How does a helical minibinder grip a surface with few large side chains to hold? This site on a flavin reductase like domain-containing protein from Actinomycetes mixes alanines, glycines and exposed backbone with arginines and tyrosines, posing a problem of both shape and charge. All structures and outcomes here were computed, and none was tested by experiment.

The target: MDEMPNLGDLELISDPADALRNVFRRHASGVAVITLLTEAGDPAGFTATSVTSLGTNPPLVSFNVARGASSFSSLEKCGYVAIHTLGEDDLALAQQMAGAAENRFKADNWVRAIHDLAVFPQASSILIGRIRQVISVEANAVVIVDVEQALLGEEKAGLLYLQRSYRSTGEVLAQNS

The starting binder: GISIEELAALYKEVFDAINEVAENRGLIGSPEYWRAIDELNFEAADDEEALREMLAYFEELAQ

In silico complex, binder last:
Amino acid sequence: MDEMPNLGDLELISDPADALRNVFRRHASGVAVITLLTEAGDPAGFTATSVTSLGTNPPLVSFNVARGASSFSSLEKCGYVAIHTLGEDDLALAQQMAGAAENRFKADNWVRAIHDLAVFPQASSILIGRIRQVISVEANAVVIVDVEQALLGEEKAGLLYLQRSYRSTGEVLAQNS
Amino acid sequence: GISIEELAALYKEVFDAINEVAENRGLIGSPEYWRAIDELNFEAADDEEALREMLAYFEELAQ
Repeated sequence: MDEMPNLGDLELISDPADALRNVFRRHASGVAVITLLTEAGDPAGFTATSVTSLGTNPPLVSFNVARGASSFSSLEKCGYVAIHTLGEDDLALAQQMAGAAENRFKADNWVRAIHDLAVFPQASSILIGRIRQVISVEANAVVIVDVEQALLGEEKAGLLYLQRSYRSTGEVLAQNS
Repeated sequence: GISIEELAALYKEVFDAINEVAENRGLIGSPEYWRAIDELNFEAADDEEALREMLAYFEELAQ
């Protein structure tokens, strides 16, 4: 006879879409800004919460994008990208790059740099890479990036997206060297 | 379900509706505005049902 496990206070959510939404509201995500060039060589970019390391040998990073997003056709060209890690004082930049596309580069807070990419020097770090692959999955895509180099700025507490809100990182609970 | 092109058009309709409401109410750049933009971009962008619910909501507010 099999025993049913005691799940305590755990609540089952059986609908897959509801399950995903509820779980990821509790999943802290680092906030990034990704910049690239359009086919015409103009700056483009957007705010993302899906950037993750994919390995170090070879050095790869990934992020997700909606196939209907304005930048998707530019991403499909498999050019260079700059991936900016945002700190706690970068909420305005995150909002700038999440807003209307025509307004994203109107401020004077960016410069043209490596590979003619627009970069935001205020960022905590900037990872430069080249798109290896764009993998379409239903309405979305996974973008795989070969890491080339990085620019490190001031070290600062990270900007997080959690529970439908922006947050700074909290106190240190354990330190690794 | 709808095509990727139709989903992108629906996203744009929602985005435009948020901006219309916000402009009419002087709320562009407000916390309320950014919460709507974040909901669109991080929660609803690939979800036809969510986009249609948002569109109906903001079209109601625009009246």

Initially, the binder's first helix lay against target R67, G68, A100 and A139, while its second reached A98, Y161, R164 and Y166. Each mutant was built on the running best and compared with it.

The first mutation, E43D, shortened a binder loop glutamate that grazed target R25, Y161 and R164. With it in place, predicted engagement was worse than for the starting design. No reliable pose emerged, and such faint contacts did not explain the loss.

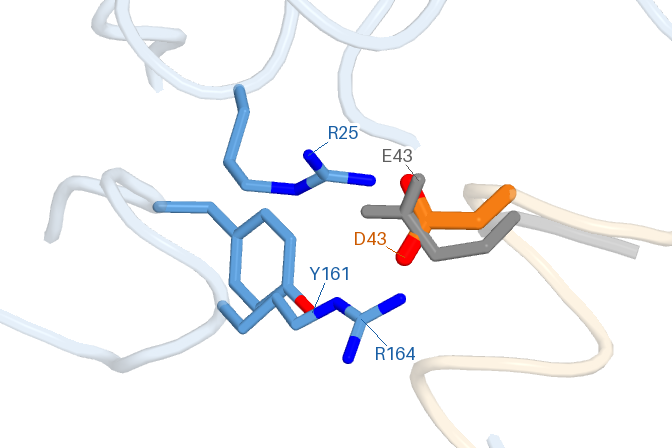
E43D near target R25, Y161 and R164, with the old side chain gray, the new one orange and target residues blue. In every panel, a dashed line is a polar contact in that particular model; a bond that most other predictions lack is treated as absent in the text.

F15S/E39D changed a first-helix phenylalanine resting on target G99 and A100 and a second-helix glutamate paired with target R164. This mutant outperformed the running best in predicted binding and replaced it. S15 made no consistent contact, D39 kept the salt bridge, and binder R35 approached R164 despite their like charges. The ring was apparently dispensable, but neither mutation could be credited alone.

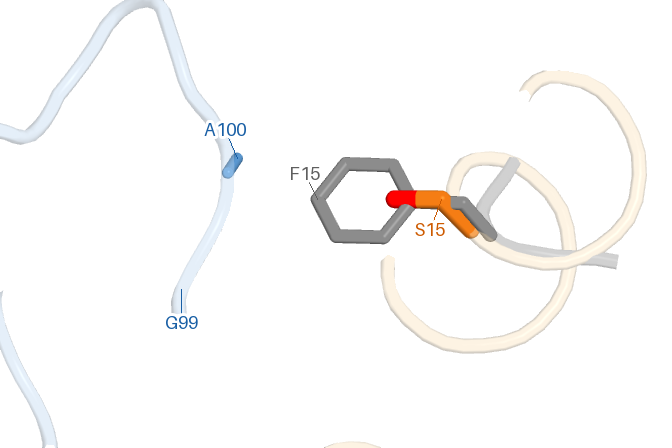
F15S beside target G99 and A100.

N41W/E43Y replaced an asparagine hydrogen-bonded to the target's A98 backbone and a glutamate now touching target R21 and salt-bridged to R25. The predicted effect on binding was detrimental. The binder could not be placed with confidence; perhaps the aromatic rings fitted poorly where polar groups had found partners.

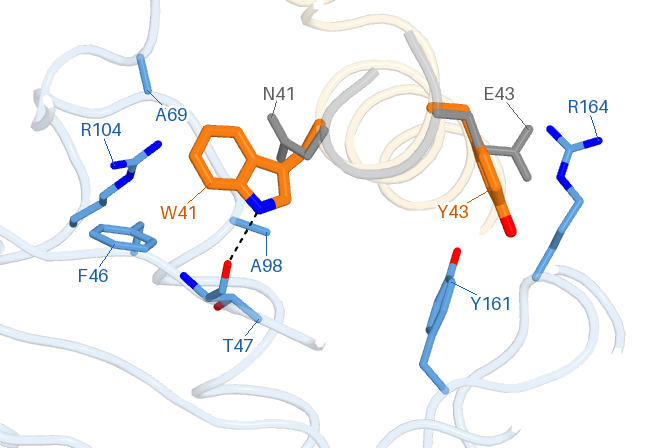
N41W/E43Y amid target T47, A98, R104, Y161 and R164.

I4E/A8Q altered the first helix, where I4 met target R67 and A139 and A8 met G68. In binding the target, this presumably made the binder far inferior. Its pose became uncertain, possibly because this patch suited nonpolar side chains better than long polar ones.

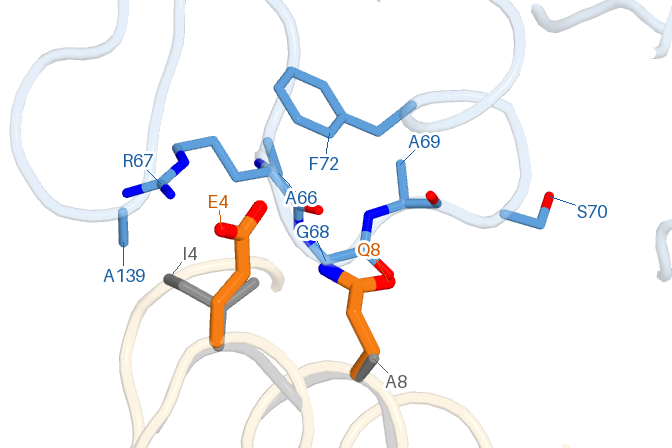
I4E/A8Q near target R67, G68 and A139.

D38L/E43Q removed two carboxylates: D38 lay against target Y161 and hydrogen-bonded to Y166, while E43 met R21 and R25. The pair likely disfavored complex formation, and strongly. No dependable pose remained. Leucine cannot accept a hydrogen bond, a plausible cost, though the two mutations were not separated.

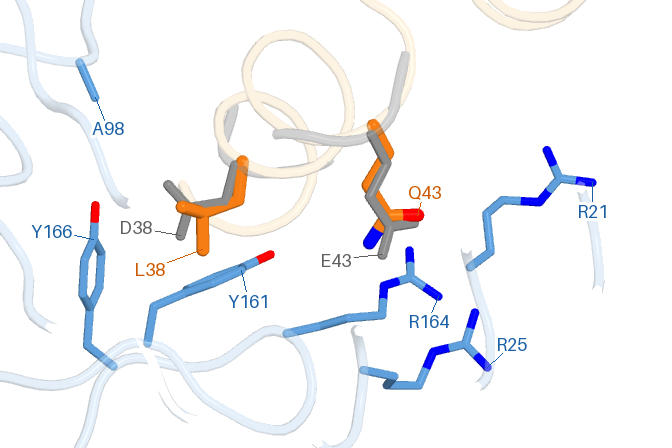
D38L/E43Q with target R21, R25, Y161 and Y166.

D38F/D39E changed the same Y166 partner and its neighbor, which was salt-bridged to target R164. With these in place, modelled engagement was far worse, and the pose was unresolved. Glutamate at 39 had formed that bridge in the starting design, so suspicion fell on position 38.

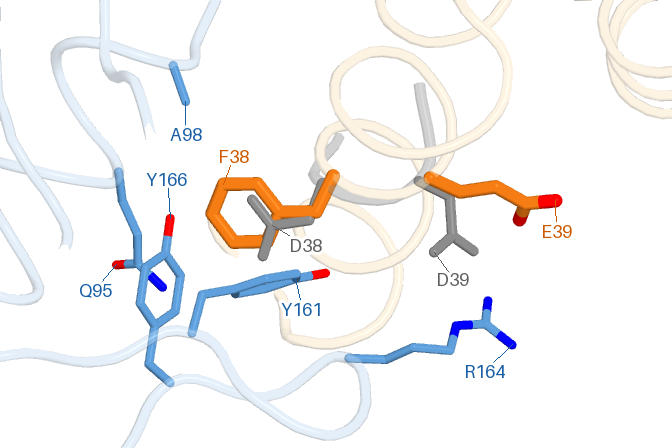
D38F/D39E near target Y161, R164 and Y166.

I4E/R35E made acids of the isoleucine touching target R67 and A139 and the arginine lying against target R164. The mutant fell far below the running best in predicted binding and had no trustworthy pose. Any benefit of opposite charges may have been outweighed by losing the nonpolar contact at 4.

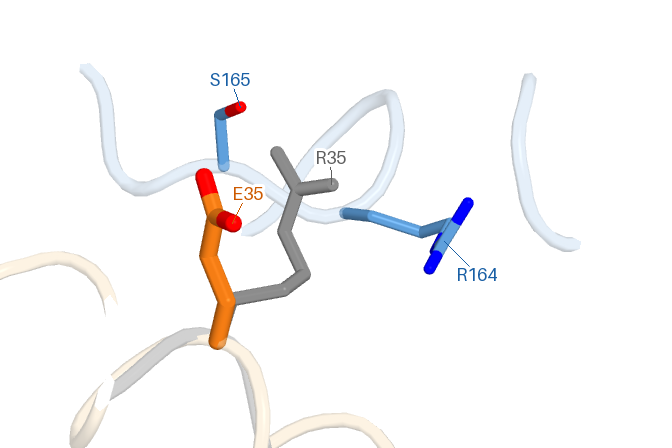
R35E beside target R164 and S165.

R35F/E43H again replaced the arginine next to target R164, along with the glutamate bridging to R25. The computed effect on binding was unfavorable. Without a credible pose the cause stayed open, but removing a like-charge pairing evidently did not guarantee improvement.

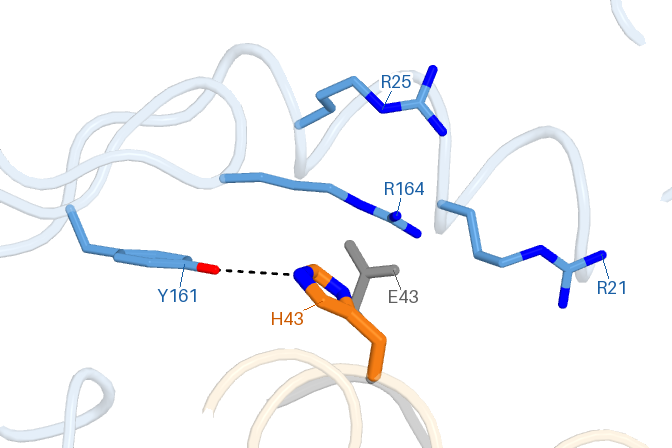
E43H among target R21, R25, Y161 and R164.

I37T/D38M changed second-helix neighbors, I37 resting on target A98 and D38 bonded to Y166. For binding, this presumably left the mutant far inferior, and no clear pose was found. Methionine, like leucine and phenylalanine, lacked the carboxylate, reinforcing the inference that position 38 needed it.

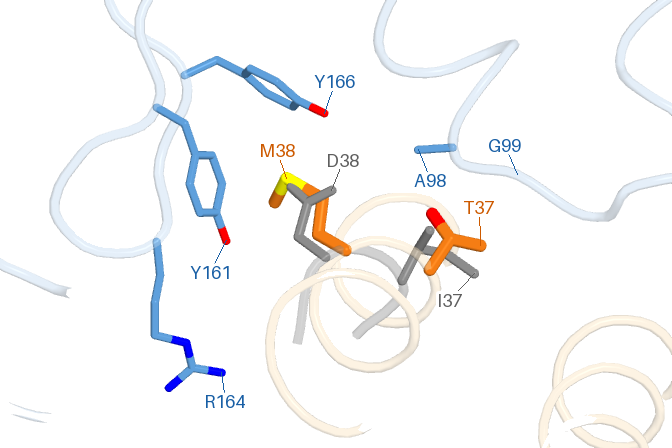
I37T/D38M near target A98, Y161 and Y166.

A8V/I37K enlarged the alanine facing target G68 and put a charge in place of the isoleucine on A98. The pair likely favored complex formation and became the running best. V8 now met target R67 and A139, and K37 met G99. Binder I4 moved from R67 toward E138, L7 reached A139, and E5 formed a salt bridge with R67. The first helix seemed to have settled better, though either mutation could have contributed.

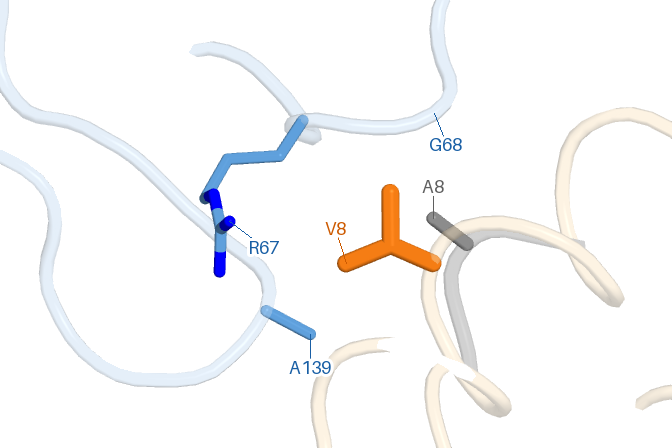
A8V with target R67, G68 and A139.

N19T/R35Q replaced an asparagine touching target A100 and the arginine that now hydrogen-bonded to the target's R164 backbone. With both in place, predicted engagement was worse. T19 and Q35 still touched their partners, but the hydrogen bond was gone, perhaps costing more than the relief of repulsion repaid.

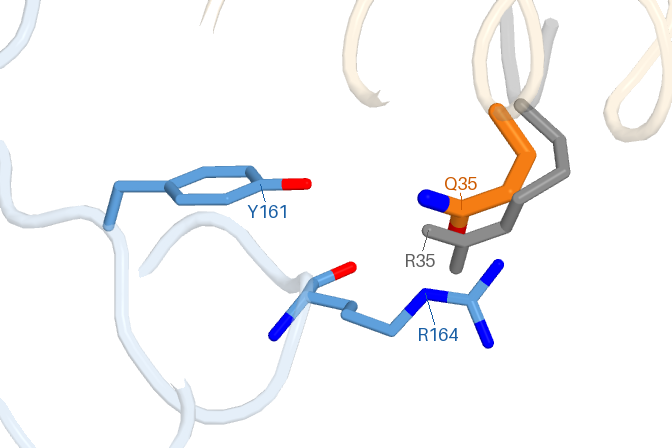
R35Q near target Y161 and R164.

V8Y alone replaced the valine seated against target R67 and A139. This mutant greatly underperformed the running best in modelled binding and lost its defined pose. A space that accepted alanine and valine probably could not hold a tyrosine ring.

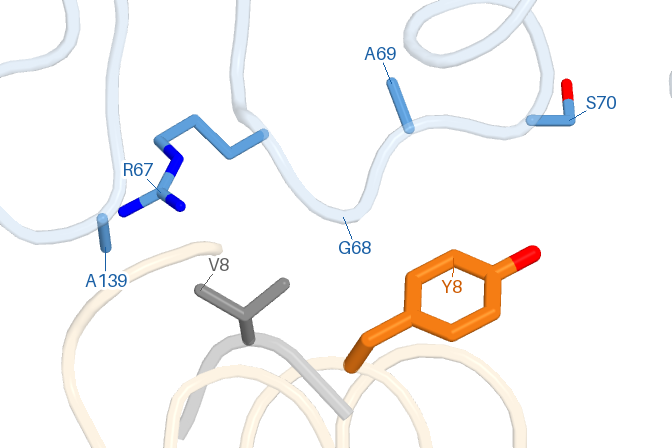
V8Y against target R67, G68 and A139.

L7F/E43D changed the leucine on target A139 and the glutamate that bridged to R25 and touched R164. The predicted effect was severely detrimental, leaving no convincing pose. E43D had already been unfavorable alone on the starting design, so crowding by F7 was only a possibility.

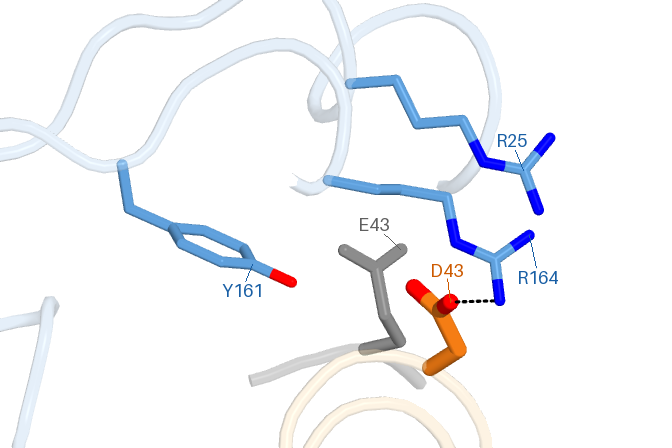
E43D near target R25, Y161 and R164.

Y11T/K12Q altered a first-helix tyrosine covering target A66 and G68 and a lysine brushing G68. In binding terms, the mutant was presumably inferior. Both new residues touched G68, but position 11 lost A66, suggesting that the broad ring covered this loop better.

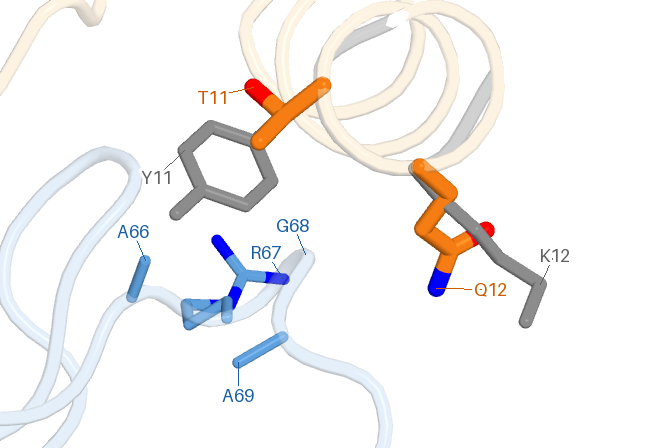
Y11T/K12Q along target A66, R67, G68 and A69.

K12D/N19H reversed the charge beside target G68 and replaced the asparagine on A100. These mutations likely disfavored complex formation by a wide margin. D12 still only grazed G68, H19 had no lasting contact, and binder Y33 lost its hydrogen bond to the A100 backbone. A loosened hold on that loop may have contributed.

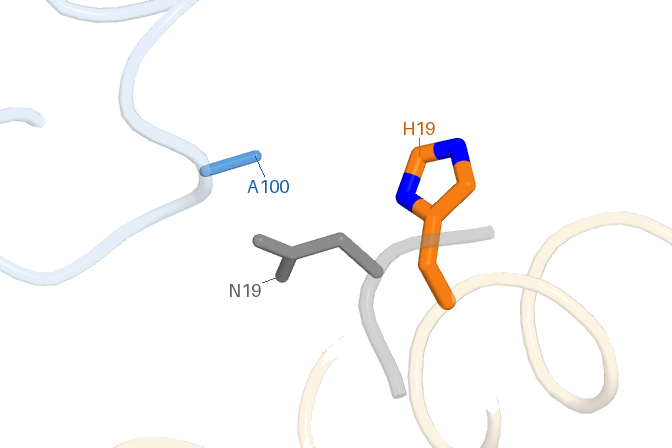
N19H beside target A100.

E5Q/K12Y neutralized the glutamate paired with target R67 and made the lysine near G68 aromatic. With these in place, computed engagement was far worse and the placement unreliable. Either the missing salt bridge or a ring crowding the target loop could have been responsible.

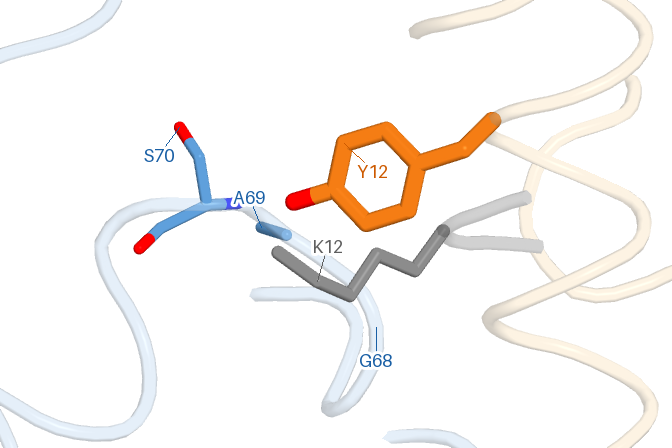
K12Y near target G68, A69 and S70.

K12Y/K37L replaced two lysines, one skimming target G68 and the other lying on G99. The mutant fell far short of the running best in predicted binding, with no secure pose. Since nonpolar isoleucine had earlier been accommodated at 37, the recurring Y12 was the likelier cause.

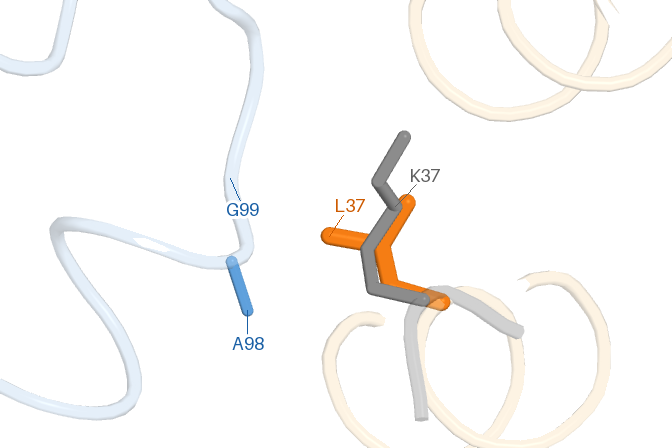
K37L beside target A98 and G99.

E43Q by itself removed the charge from the loop residue that bridged to target R25 and touched R164. The predicted effect was favorable, and this mutant became the running best. Q43 now lay against target V65, while binder R35 lost its backbone hydrogen bond, so neither that bond nor the R25 bridge seemed essential. A neutral side chain of glutamate's length may have let the loop reseat. In hindsight, D38L probably accounted for the D38L/E43Q result.

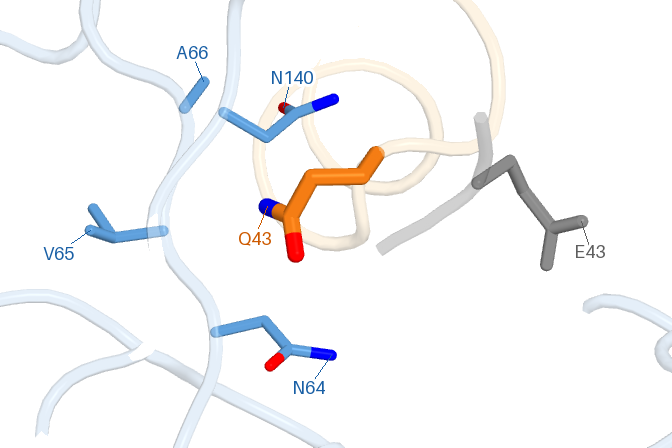
E43Q with target N64, V65, A66 and N140.

The best design overall carried A8V/F15S/I37K/E39D/E43Q. Its modelled interface was confident, and its predicted binding was far better than at the start.

Its sequence: GISIEELVALYKEVSDAINEVAENRGLIGSPEYWRAKDDLNFQAADDEEALREMLAYFEELAQ

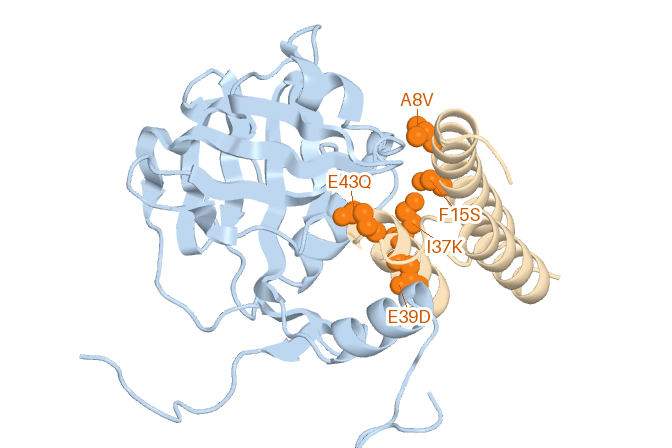
The final complex, with the target pale blue, the binder pale orange and the changed side chains as orange spheres.

On the binder's first helix, the predictions favored aliphatic I4, L7 and V8 around target A139, an acid at 5 facing R67, and a broad ring at 11 over A66 to A69. On the second helix, they favored aspartate at 38 for target Y166, aspartate at 39 for R164, and asparagine at 41 for the A98 backbone, with F42 covering T47 to T49 and Y161. In the following loop, glutamine was preferred at 43, against target V65, while D46 hydrogen-bonded to N140.

The predictions argued against tyrosine at 8 or 12, glutamate at 4, nonpolar replacements at 38 and aspartate at 43. No mutant replacing R35 improved, despite its like-charged neighbor. Only the lessons at 8 and 43 rested on single mutations; the others were inferred from paired changes or modelled contacts.